# Mutating a minibinder against a DUF222 domain-containing protein

The target was a DUF222 domain-containing protein from Actinomycetes, or possibly one domain of it.

Target sequence: MTRTPLLVELDEATLAAQRQRAATWLATLASLQTGYRQLLGRTVPLVGDPQVRTWLTELHDAARRHEAAVDEIAAGLDVRPAAPHRLTALTGAVLGLGRELAGQVQGLLAGGSGAAWRDLRQLTLSNLDSMSAFAVAEQLGLALGRPRAVDVAFRVVSEKSAHQLLLREVFLEFAADAVLHRRDV

Starting binder sequence: MTRDKVYVESVANHLEYNVGFNDEQLEIAKKKLNELFKENREATYDEIKEKIRPILIDLTKRFVPGSEYERKLKIILAIANRALRALQ

Here is the predicted structure of the unmutated complex.
Amino acid sequence: MTRTPLLVELDEATLAAQRQRAATWLATLASLQTGYRQLLGRTVPLVGDPQVRTWLTELHDAARRHEAAVDEIAAGLDVRPAAPHRLTALTGAVLGLGRELAGQVQGLLAGGSGAAWRDLRQLTLSNLDSMSAFAVAEQLGLALGRPRAVDVAFRVVSEKSAHQLLLREVFLEFAADAVLHRRDV
Amino acid sequence: MTRDKVYVESVANHLEYNVGFNDEQLEIAKKKLNELFKENREATYDEIKEKIRPILIDLTKRFVPGSEYERKLKIILAIANRALRALQ
């Protein structure tokens, strides 16, 4: 019937609909990122080990920059930034609560290990959720032909990938203390 | 042409960061992908996908050590495929 060339420009009605759907995704992304930043803010004061506290403070600072990066991506997609952020606090709190409850159950099953160590596991999951949502935003930038949004999203994902490794190594470094010796980070 | 340029730059970034292509390899990859898009302005998604695959297999054979070939080819194809689908 009809061939559809890949590189055909989209009409304005299609672009408007795609921007609205992208805005909805950016609201989800903002919510996940705010939840991760908030979890970091609760975890840092619980950490006794000075090196781990320094590293988590750096991740917390980065999480604030990544939260601001959502606005940069929205601007790059030509999406109105205020709409993505209005759902952020409520959705982020609900998602964070669900993970907190799961972490409490895991802590009970593992013998009641320390709060900071349990938070490290939740931080790895929350950073991964946020990282995946930023990666989807990169795809949306590709779909809409928006190189700034693609670049910003790519760089955030790259930073978060390095943070995943750091969080895993710290979580494992203190695992025997937490599980076998009932000590915290 | 903007969408094809965004595709090529994005794929190159992922080839560098996630696969380890160096600057010379990236320039070769970008050149081949840009030439493909220039020669196929009217092609459908499926037609471009079929033409990209042999380019990436060849580049992987040339640039990736044999011990890493199978693993990195999967990653290279996955990067290119998901980025191409976003243009659809």

All structures, gains and losses described here were computational estimates, not measurements.

## Round 1: Asp4 to Glu

Binder Asp4, in helix 1, lay against target Leu7 and was lengthened to Glu. The mutant was predicted to bind more tightly than the starting binder and became the working design.

Glu4 still touched Leu7, while neighboring binder Arg3 gained a hydrogen bond to the backbone of target Ala143 and contact with target Gly145. The extra methylene may have let this end of the helix settle better without giving up its acidic group.

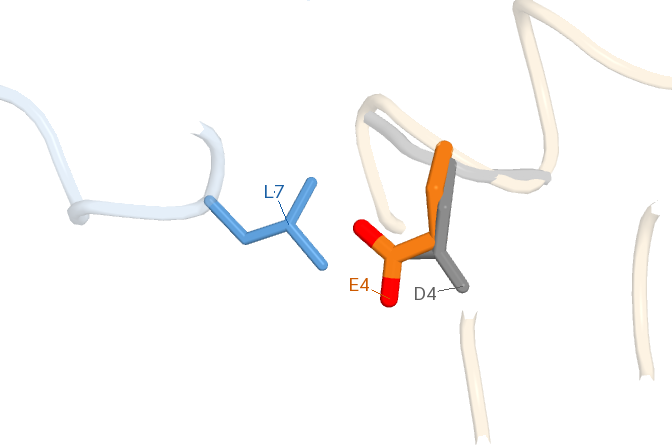
Binder Asp4 to Glu beside target Leu7, with the old side chain gray, the new one orange and the target blue. Here and below, any dashes link polar atoms that lie close in one sampled model; the text goes by what most predictions agree on, which may be fewer bonds.

## Round 2: Asn13 to Gln and Ala78 to Ile

Binder Asn13, which rested on target Phe154 from helix 1, became Gln. Binder Ala78, in helix 4 and without lasting target contact, became Ile. The computed verdict was an improved binder, and both mutations were kept.

Gln13 retained the Phe154 contact and formed a hydrogen bond to target Asp151, while Ile78 stayed off the interface. Elsewhere, binder Ser10 and Arg82 each lost a hydrogen bond. The longer reach of the amide plausibly explained the gain, although neither mutation was tested alone.

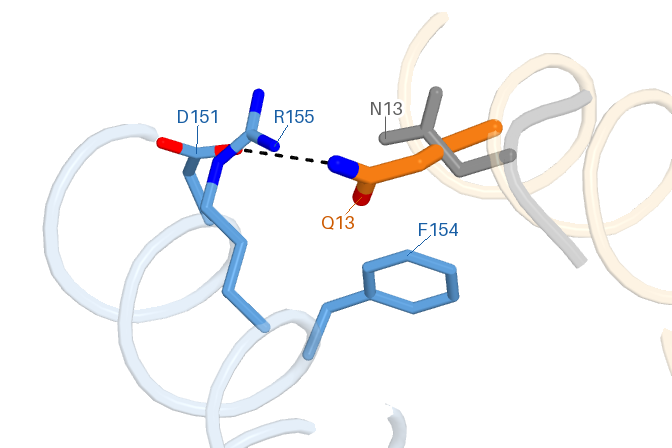
Binder Asn13 to Gln, with target Asp151, Phe154 and Arg155.

## Round 3: Ala86 to Ile and Leu87 to Phe

In binder helix 4, Ala86 touched target Leu142 and Leu87 touched target Leu6. They were enlarged to Ile and Phe, respectively. The pair was predicted to underperform the working design by a wide margin and was discarded.

Ile86 added contact with target Ala143 and Phe87 with target Leu7, but the backbone of binder Arg82 lost its hydrogen bond to target Gln139. The added bulk may have displaced the helix.

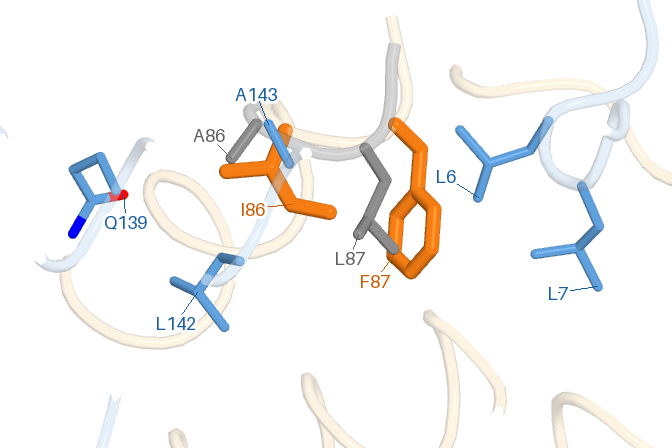
Binder Ala86 to Ile and Leu87 to Phe, with target Leu6, Leu7, Gln139, Leu142 and Ala143.

## Round 4: Leu84 to Met

Binder Leu84, in helix 4, was one of several nonpolar residues around target Leu6. With Met in its place, predicted binding was looser than in the working design, so Leu stayed.

Met84 also reached Leu6, and binder Arg82 regained a hydrogen bond to target Gln139, so the contacts did not explain the decline. Branched leucine may have fitted better than flexible methionine.

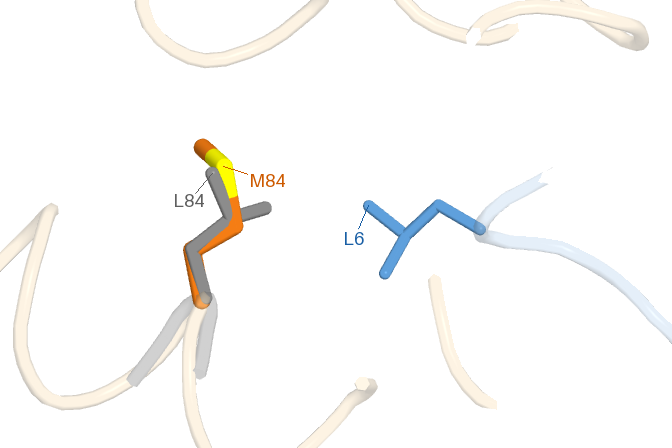
Binder Leu84 to Met, with target Leu6.

## Round 5: Glu47 to Asp

Binder Glu47, in helix 3, formed a salt bridge with target Arg3 and was shortened to Asp. The prediction was an impaired binder, and the mutation was dropped.

Asp47 made no lasting target contact, and the backbone of binder Glu42 also lost its hydrogen bond to that arginine. Because the charge was unchanged, insufficient reach was the likely cause.

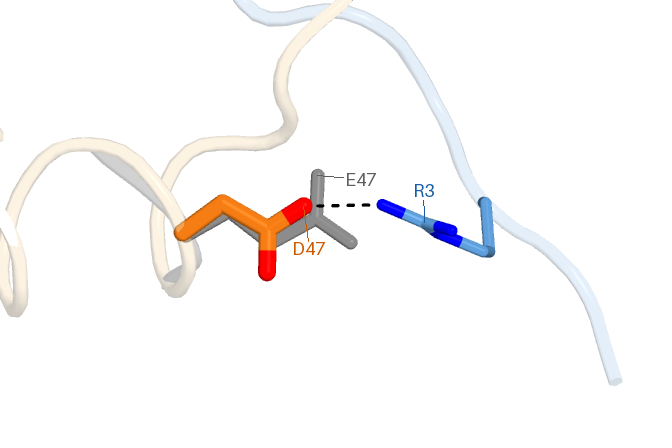
Binder Glu47 to Asp, with target Arg3.

## Round 6: Pro54 to Glu and Ala83 to His

Binder Pro54, in helix 3 and off the interface, became Glu. Binder Ala83, which only grazed target Gln139 and Leu142 from helix 4, became His. This variant was predicted to outperform the working design and replaced it.

His83 hydrogen-bonded to Gln139 and lay against Leu142, although binder Arg3 and Arg82 lost hydrogen bonds to target Val8 and Gln139, respectively. The imidazole probably filled unused space. Glu54 remained off the interface, but removing a proline may have steadied the helix, so the credit could not be assigned.

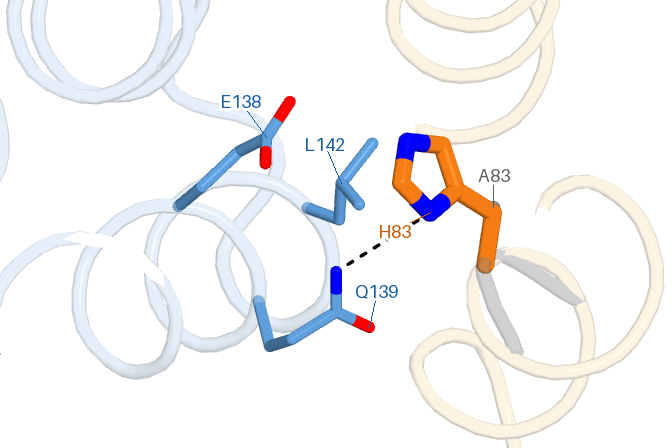
Binder Ala83 to His, with target Glu138, Gln139 and Leu142.

## Round 7: Glu4 to Met

Binder Glu4, resting on target Leu7, was exchanged for nonpolar Met. The mutant was expected to bind more loosely than the working design and was set aside.

Met4 kept the Leu7 contact, but binder Met1 parted from target Pro147, and binder Leu87 from target Leu6. Removing the carboxylate may have shifted how the binder sat.

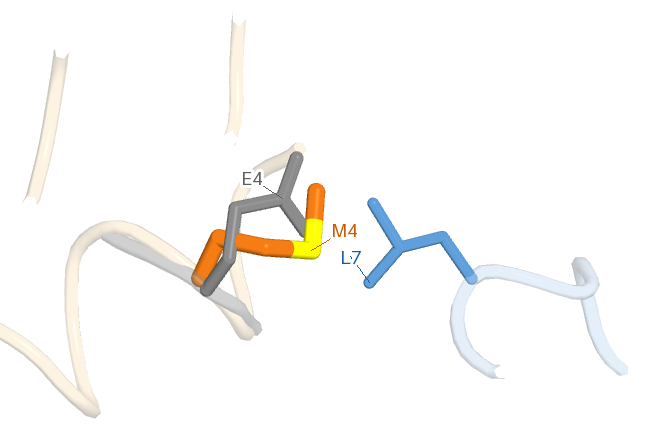
Binder Glu4 to Met, with target Leu7.

## Round 8: Glu4 to Phe

The same binder glutamate beside target Leu7 was next changed to Phe. The calculation indicated an impaired binder, and Glu4 remained.

Phe4 touched Leu7, and binder Arg3 recovered its hydrogen bond to the backbone of target Val8, leaving no clear explanation in the contacts. Taken together, the variants suggested that this position preferred a long acidic side chain despite its nonpolar neighbor.

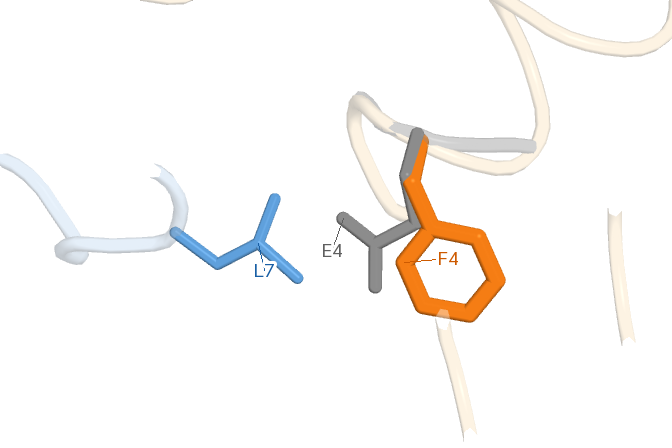
Binder Glu4 to Phe, with target Leu7.

## Round 9: Phe37 to Val and Glu42 to Tyr

Binder Phe37, which met target Leu7 from helix 2, became Val. Binder Glu42, a loop residue that brushed target Arg3 and Pro5, became Tyr. The pair was predicted to fall far short of the working design and was rejected.

Val37 still touched Leu7, while Tyr42 contacted target Val8 and hydrogen-bonded through its backbone to target Arg3. Binder Ala86 lost contact with target Ala143. These changes hardly explained so large a decline, though losing the phenyl ring may have weakened local packing.

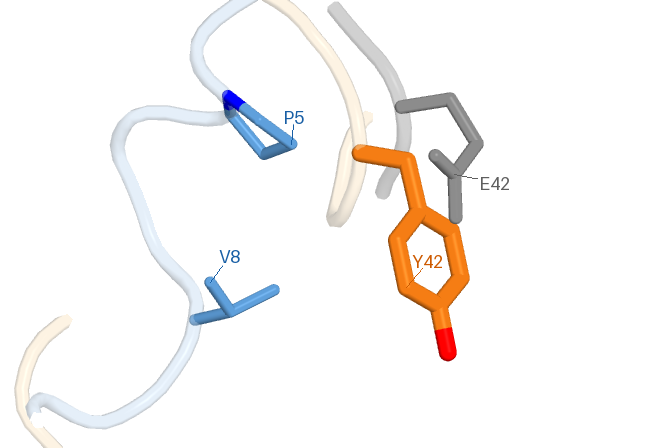
Binder Glu42 to Tyr, with target Pro5 and Val8.

## Round 10: Leu84 to Val

Binder Leu84, against target Leu6, was shortened to Val. Modelled binding was much looser than in the working design, which kept its leucine.

Val84 scarcely reached Leu6, and contacts along helix 4 rearranged, with binder His83 losing its hydrogen bond to target Gln139. Since Met had also fared worse, the site appeared to need both the length and the shape of leucine.

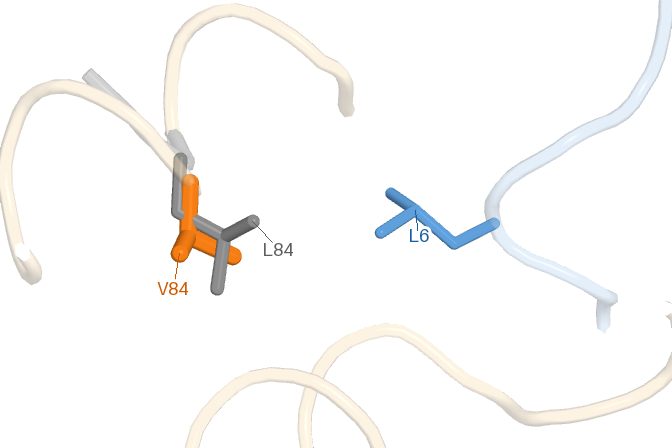
Binder Leu84 to Val, with target Leu6.

## Round 11: His14 to Lys

Binder His14, in helix 1, hydrogen-bonded to target Glu138 and leaned on target Phe154. It was mutated to Lys. The computed verdict was a severely impaired binder, so His14 was retained.

Lys14 formed a salt bridge with Glu138 and still touched Phe154, so the contacts alone did not account for the loss. A compact ring may have served the acidic and aromatic partners better than a flexible, charged chain.

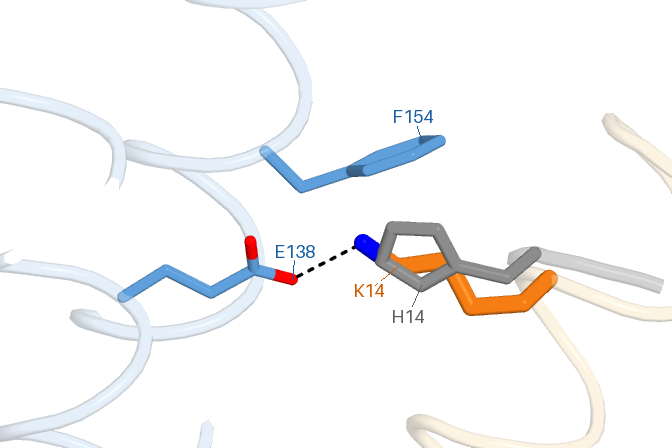
Binder His14 to Lys, with target Glu138 and Phe154.

## Round 12: Val6 to Lys and Arg41 to Ala

Binder Val6, in helix 1, nestled against target Gly145, Pro147 and Val150 and became Lys. Binder Arg41, in a loop skimming target Pro5 and Leu7, became Ala. The variant was predicted to underperform the working design greatly and was not kept.

Lys6 gained a salt bridge with target Asp151 but lost Gly145, and Ala41 only brushed Leu7. Binder Arg3 and Phe37 also lost packing contacts. Placing a charge on a nonpolar patch was a plausible cost, though the loop mutation may have contributed.

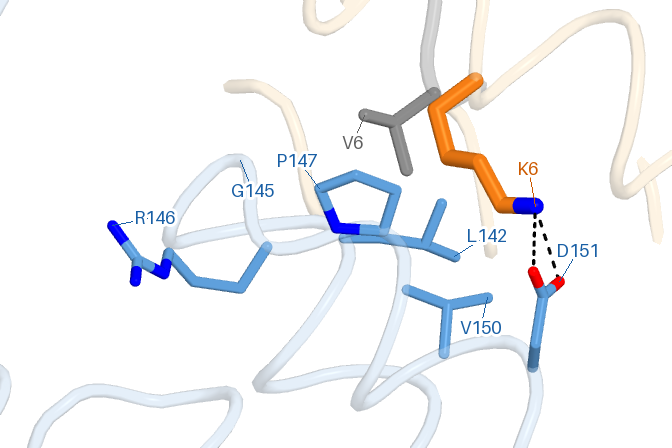
Binder Val6 to Lys, with target residues including Gly145, Pro147, Val150 and Asp151.

## Round 13: Arg3 to Phe and His14 to Glu

Binder Arg3, in helix 1, hydrogen-bonded to the backbone of target Ala143 and lay along Leu144 and Gly145. It became Phe, while binder His14, the partner of target Glu138 and Phe154, became Glu. Predicted binding was far weaker, and the working design was unchanged.

Phe3 covered the same stretch without the hydrogen bond. Glu14 still touched Phe154 but put a negative charge beside Glu138. Either the missing bond or the likely repulsion could have been responsible.

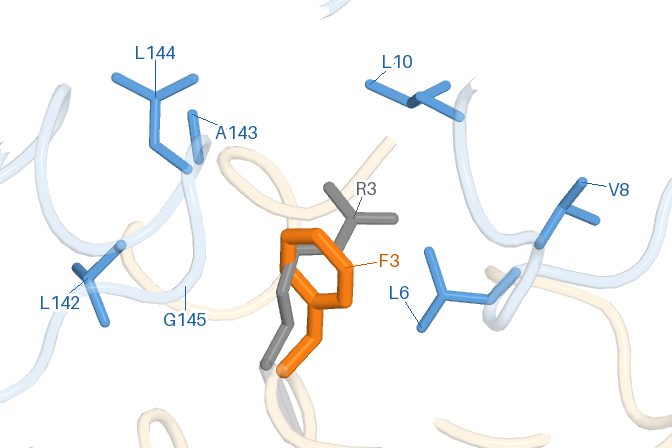
Binder Arg3 to Phe, with target residues including Ala143, Leu144 and Gly145.

## Round 14: Gln13 to Met and Phe37 to Met

Binder Gln13 engaged target Asp151 and Phe154, and binder Phe37 touched target Leu7. Both became Met. The result was modelled as an impaired binder, and neither mutation was adopted.

The methionines preserved the contacts with Phe154 and Leu7, but Met13 could not donate a hydrogen bond to Asp151. This supported a role for the glutamine amide without isolating it.

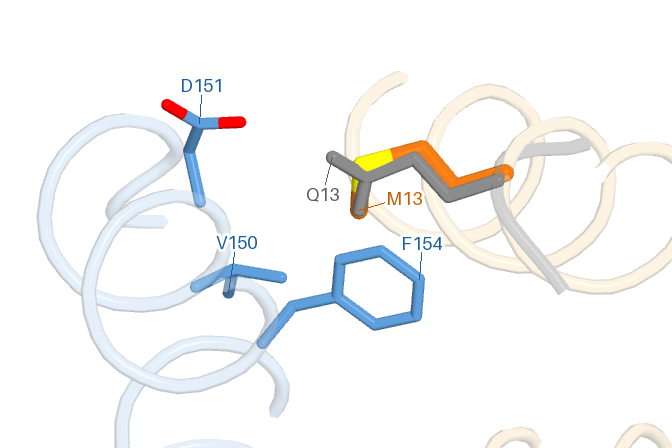
Binder Gln13 to Met, with target Val150, Asp151 and Phe154.

## Round 15: Arg3 to Met and Val6 to Ile

Binder Arg3, alongside target Ala143 through Gly145, became Met. Binder Val6, against target Gly145, Pro147 and Val150, became Ile. The pair was expected to underperform the working design and was discarded.

Met3 lost the hydrogen bond to the Ala143 backbone and made only glancing contacts. Ile6, although larger than valine, no longer touched Val150. Either change may have loosened the start of helix 1 from the target.

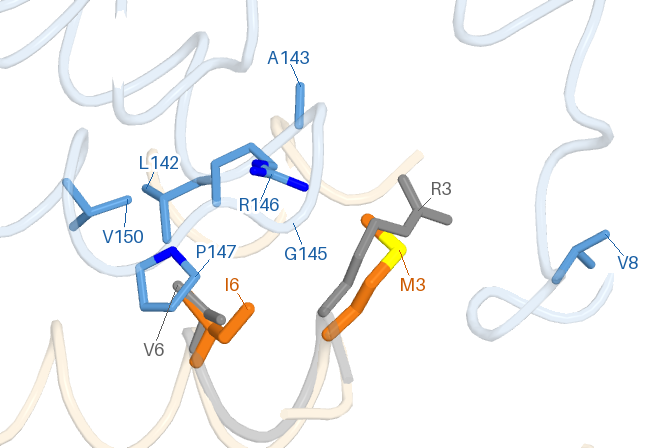
Binder Val6 to Ile and Arg3 to Met, with target residues including Ala143, Gly145, Pro147 and Val150.

## Round 16: Ile48 to Tyr and His83 to Tyr

Binder Ile48, in helix 3, touched target Leu6, while binder His83 engaged target Gln139 and Leu142. Both became Tyr. The prediction was a greatly impaired binder, and both were rejected.

Tyr48 added contact with target Leu7. Tyr83 hydrogen-bonded to target Glu138 instead of Gln139, and binder His14 lost its own bond to Glu138. Tyr83 may have competed for that partner, or Tyr48 may have crowded the space around Leu6.

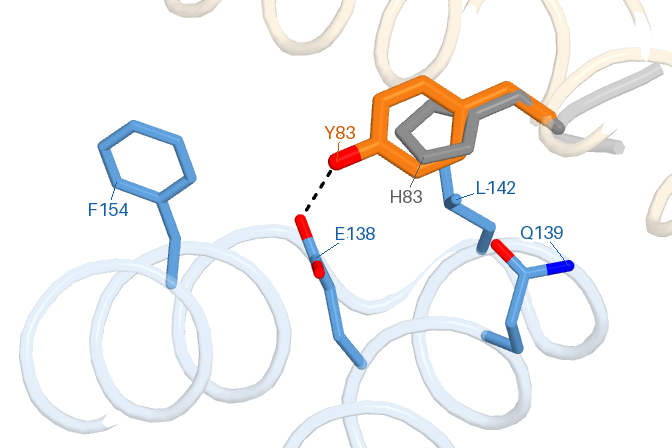
Binder His83 to Tyr, with target Glu138, Gln139, Leu142 and Phe154.

## The resulting design

The best design came from round 6 and carried Asp4 to Glu, Asn13 to Gln, Pro54 to Glu, Ala78 to Ile and Ala83 to His. It was predicted to be far better than the starting binder, and its interface was modelled with confidence.

Final binder sequence: MTREKVYVESVAQHLEYNVGFNDEQLEIAKKKLNELFKENREATYDEIKEKIREILIDLTKRFVPGSEYERKLKIILIIANRHLRALQ

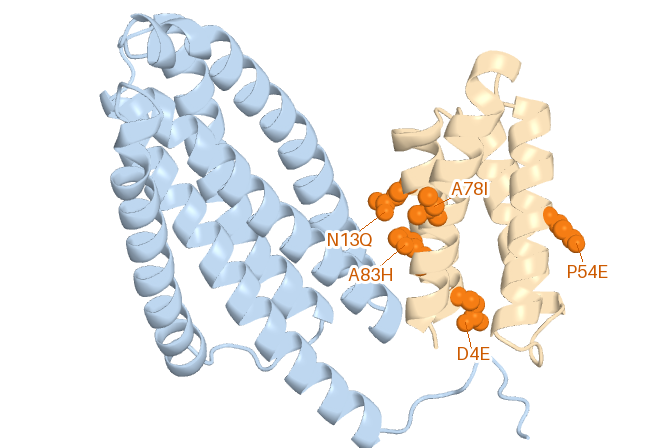
The final complex, with the target pale blue, the binder pale orange and the mutated side chains as orange spheres.

## What the target wanted from a binder

At the target's N-terminal loop, the predictions favored surrounding Leu6 with binder Tyr45, Ile48, Leu84 and Leu87, with a backbone hydrogen bond from binder Ala43. Binder Phe37 and a long acidic residue at position 4 met target Leu7, and binder position 47 needed the reach of glutamate to pair with target Arg3.

Along target residues 138 to 158, they favored well-placed hydrogen-bond donors on the binder: Arg3 for the Ala143 backbone, Gln13 for Asp151, His14 for Glu138 and His83 for Gln139. Small, nonpolar binder Val6 and Ala86 completed the fit, and binder Tyr17 covered target Phe154. The evidence was clearest at binder positions 4, 14, 47 and 84, which were mutated singly.

The predictions argued against shortening side chains that only just reached their partners, enlarging those already well packed, trading donors for nonpolar groups, and placing an acid beside target Glu138. Extra contacts, even salt bridges, did not by themselves bring tighter predicted binding.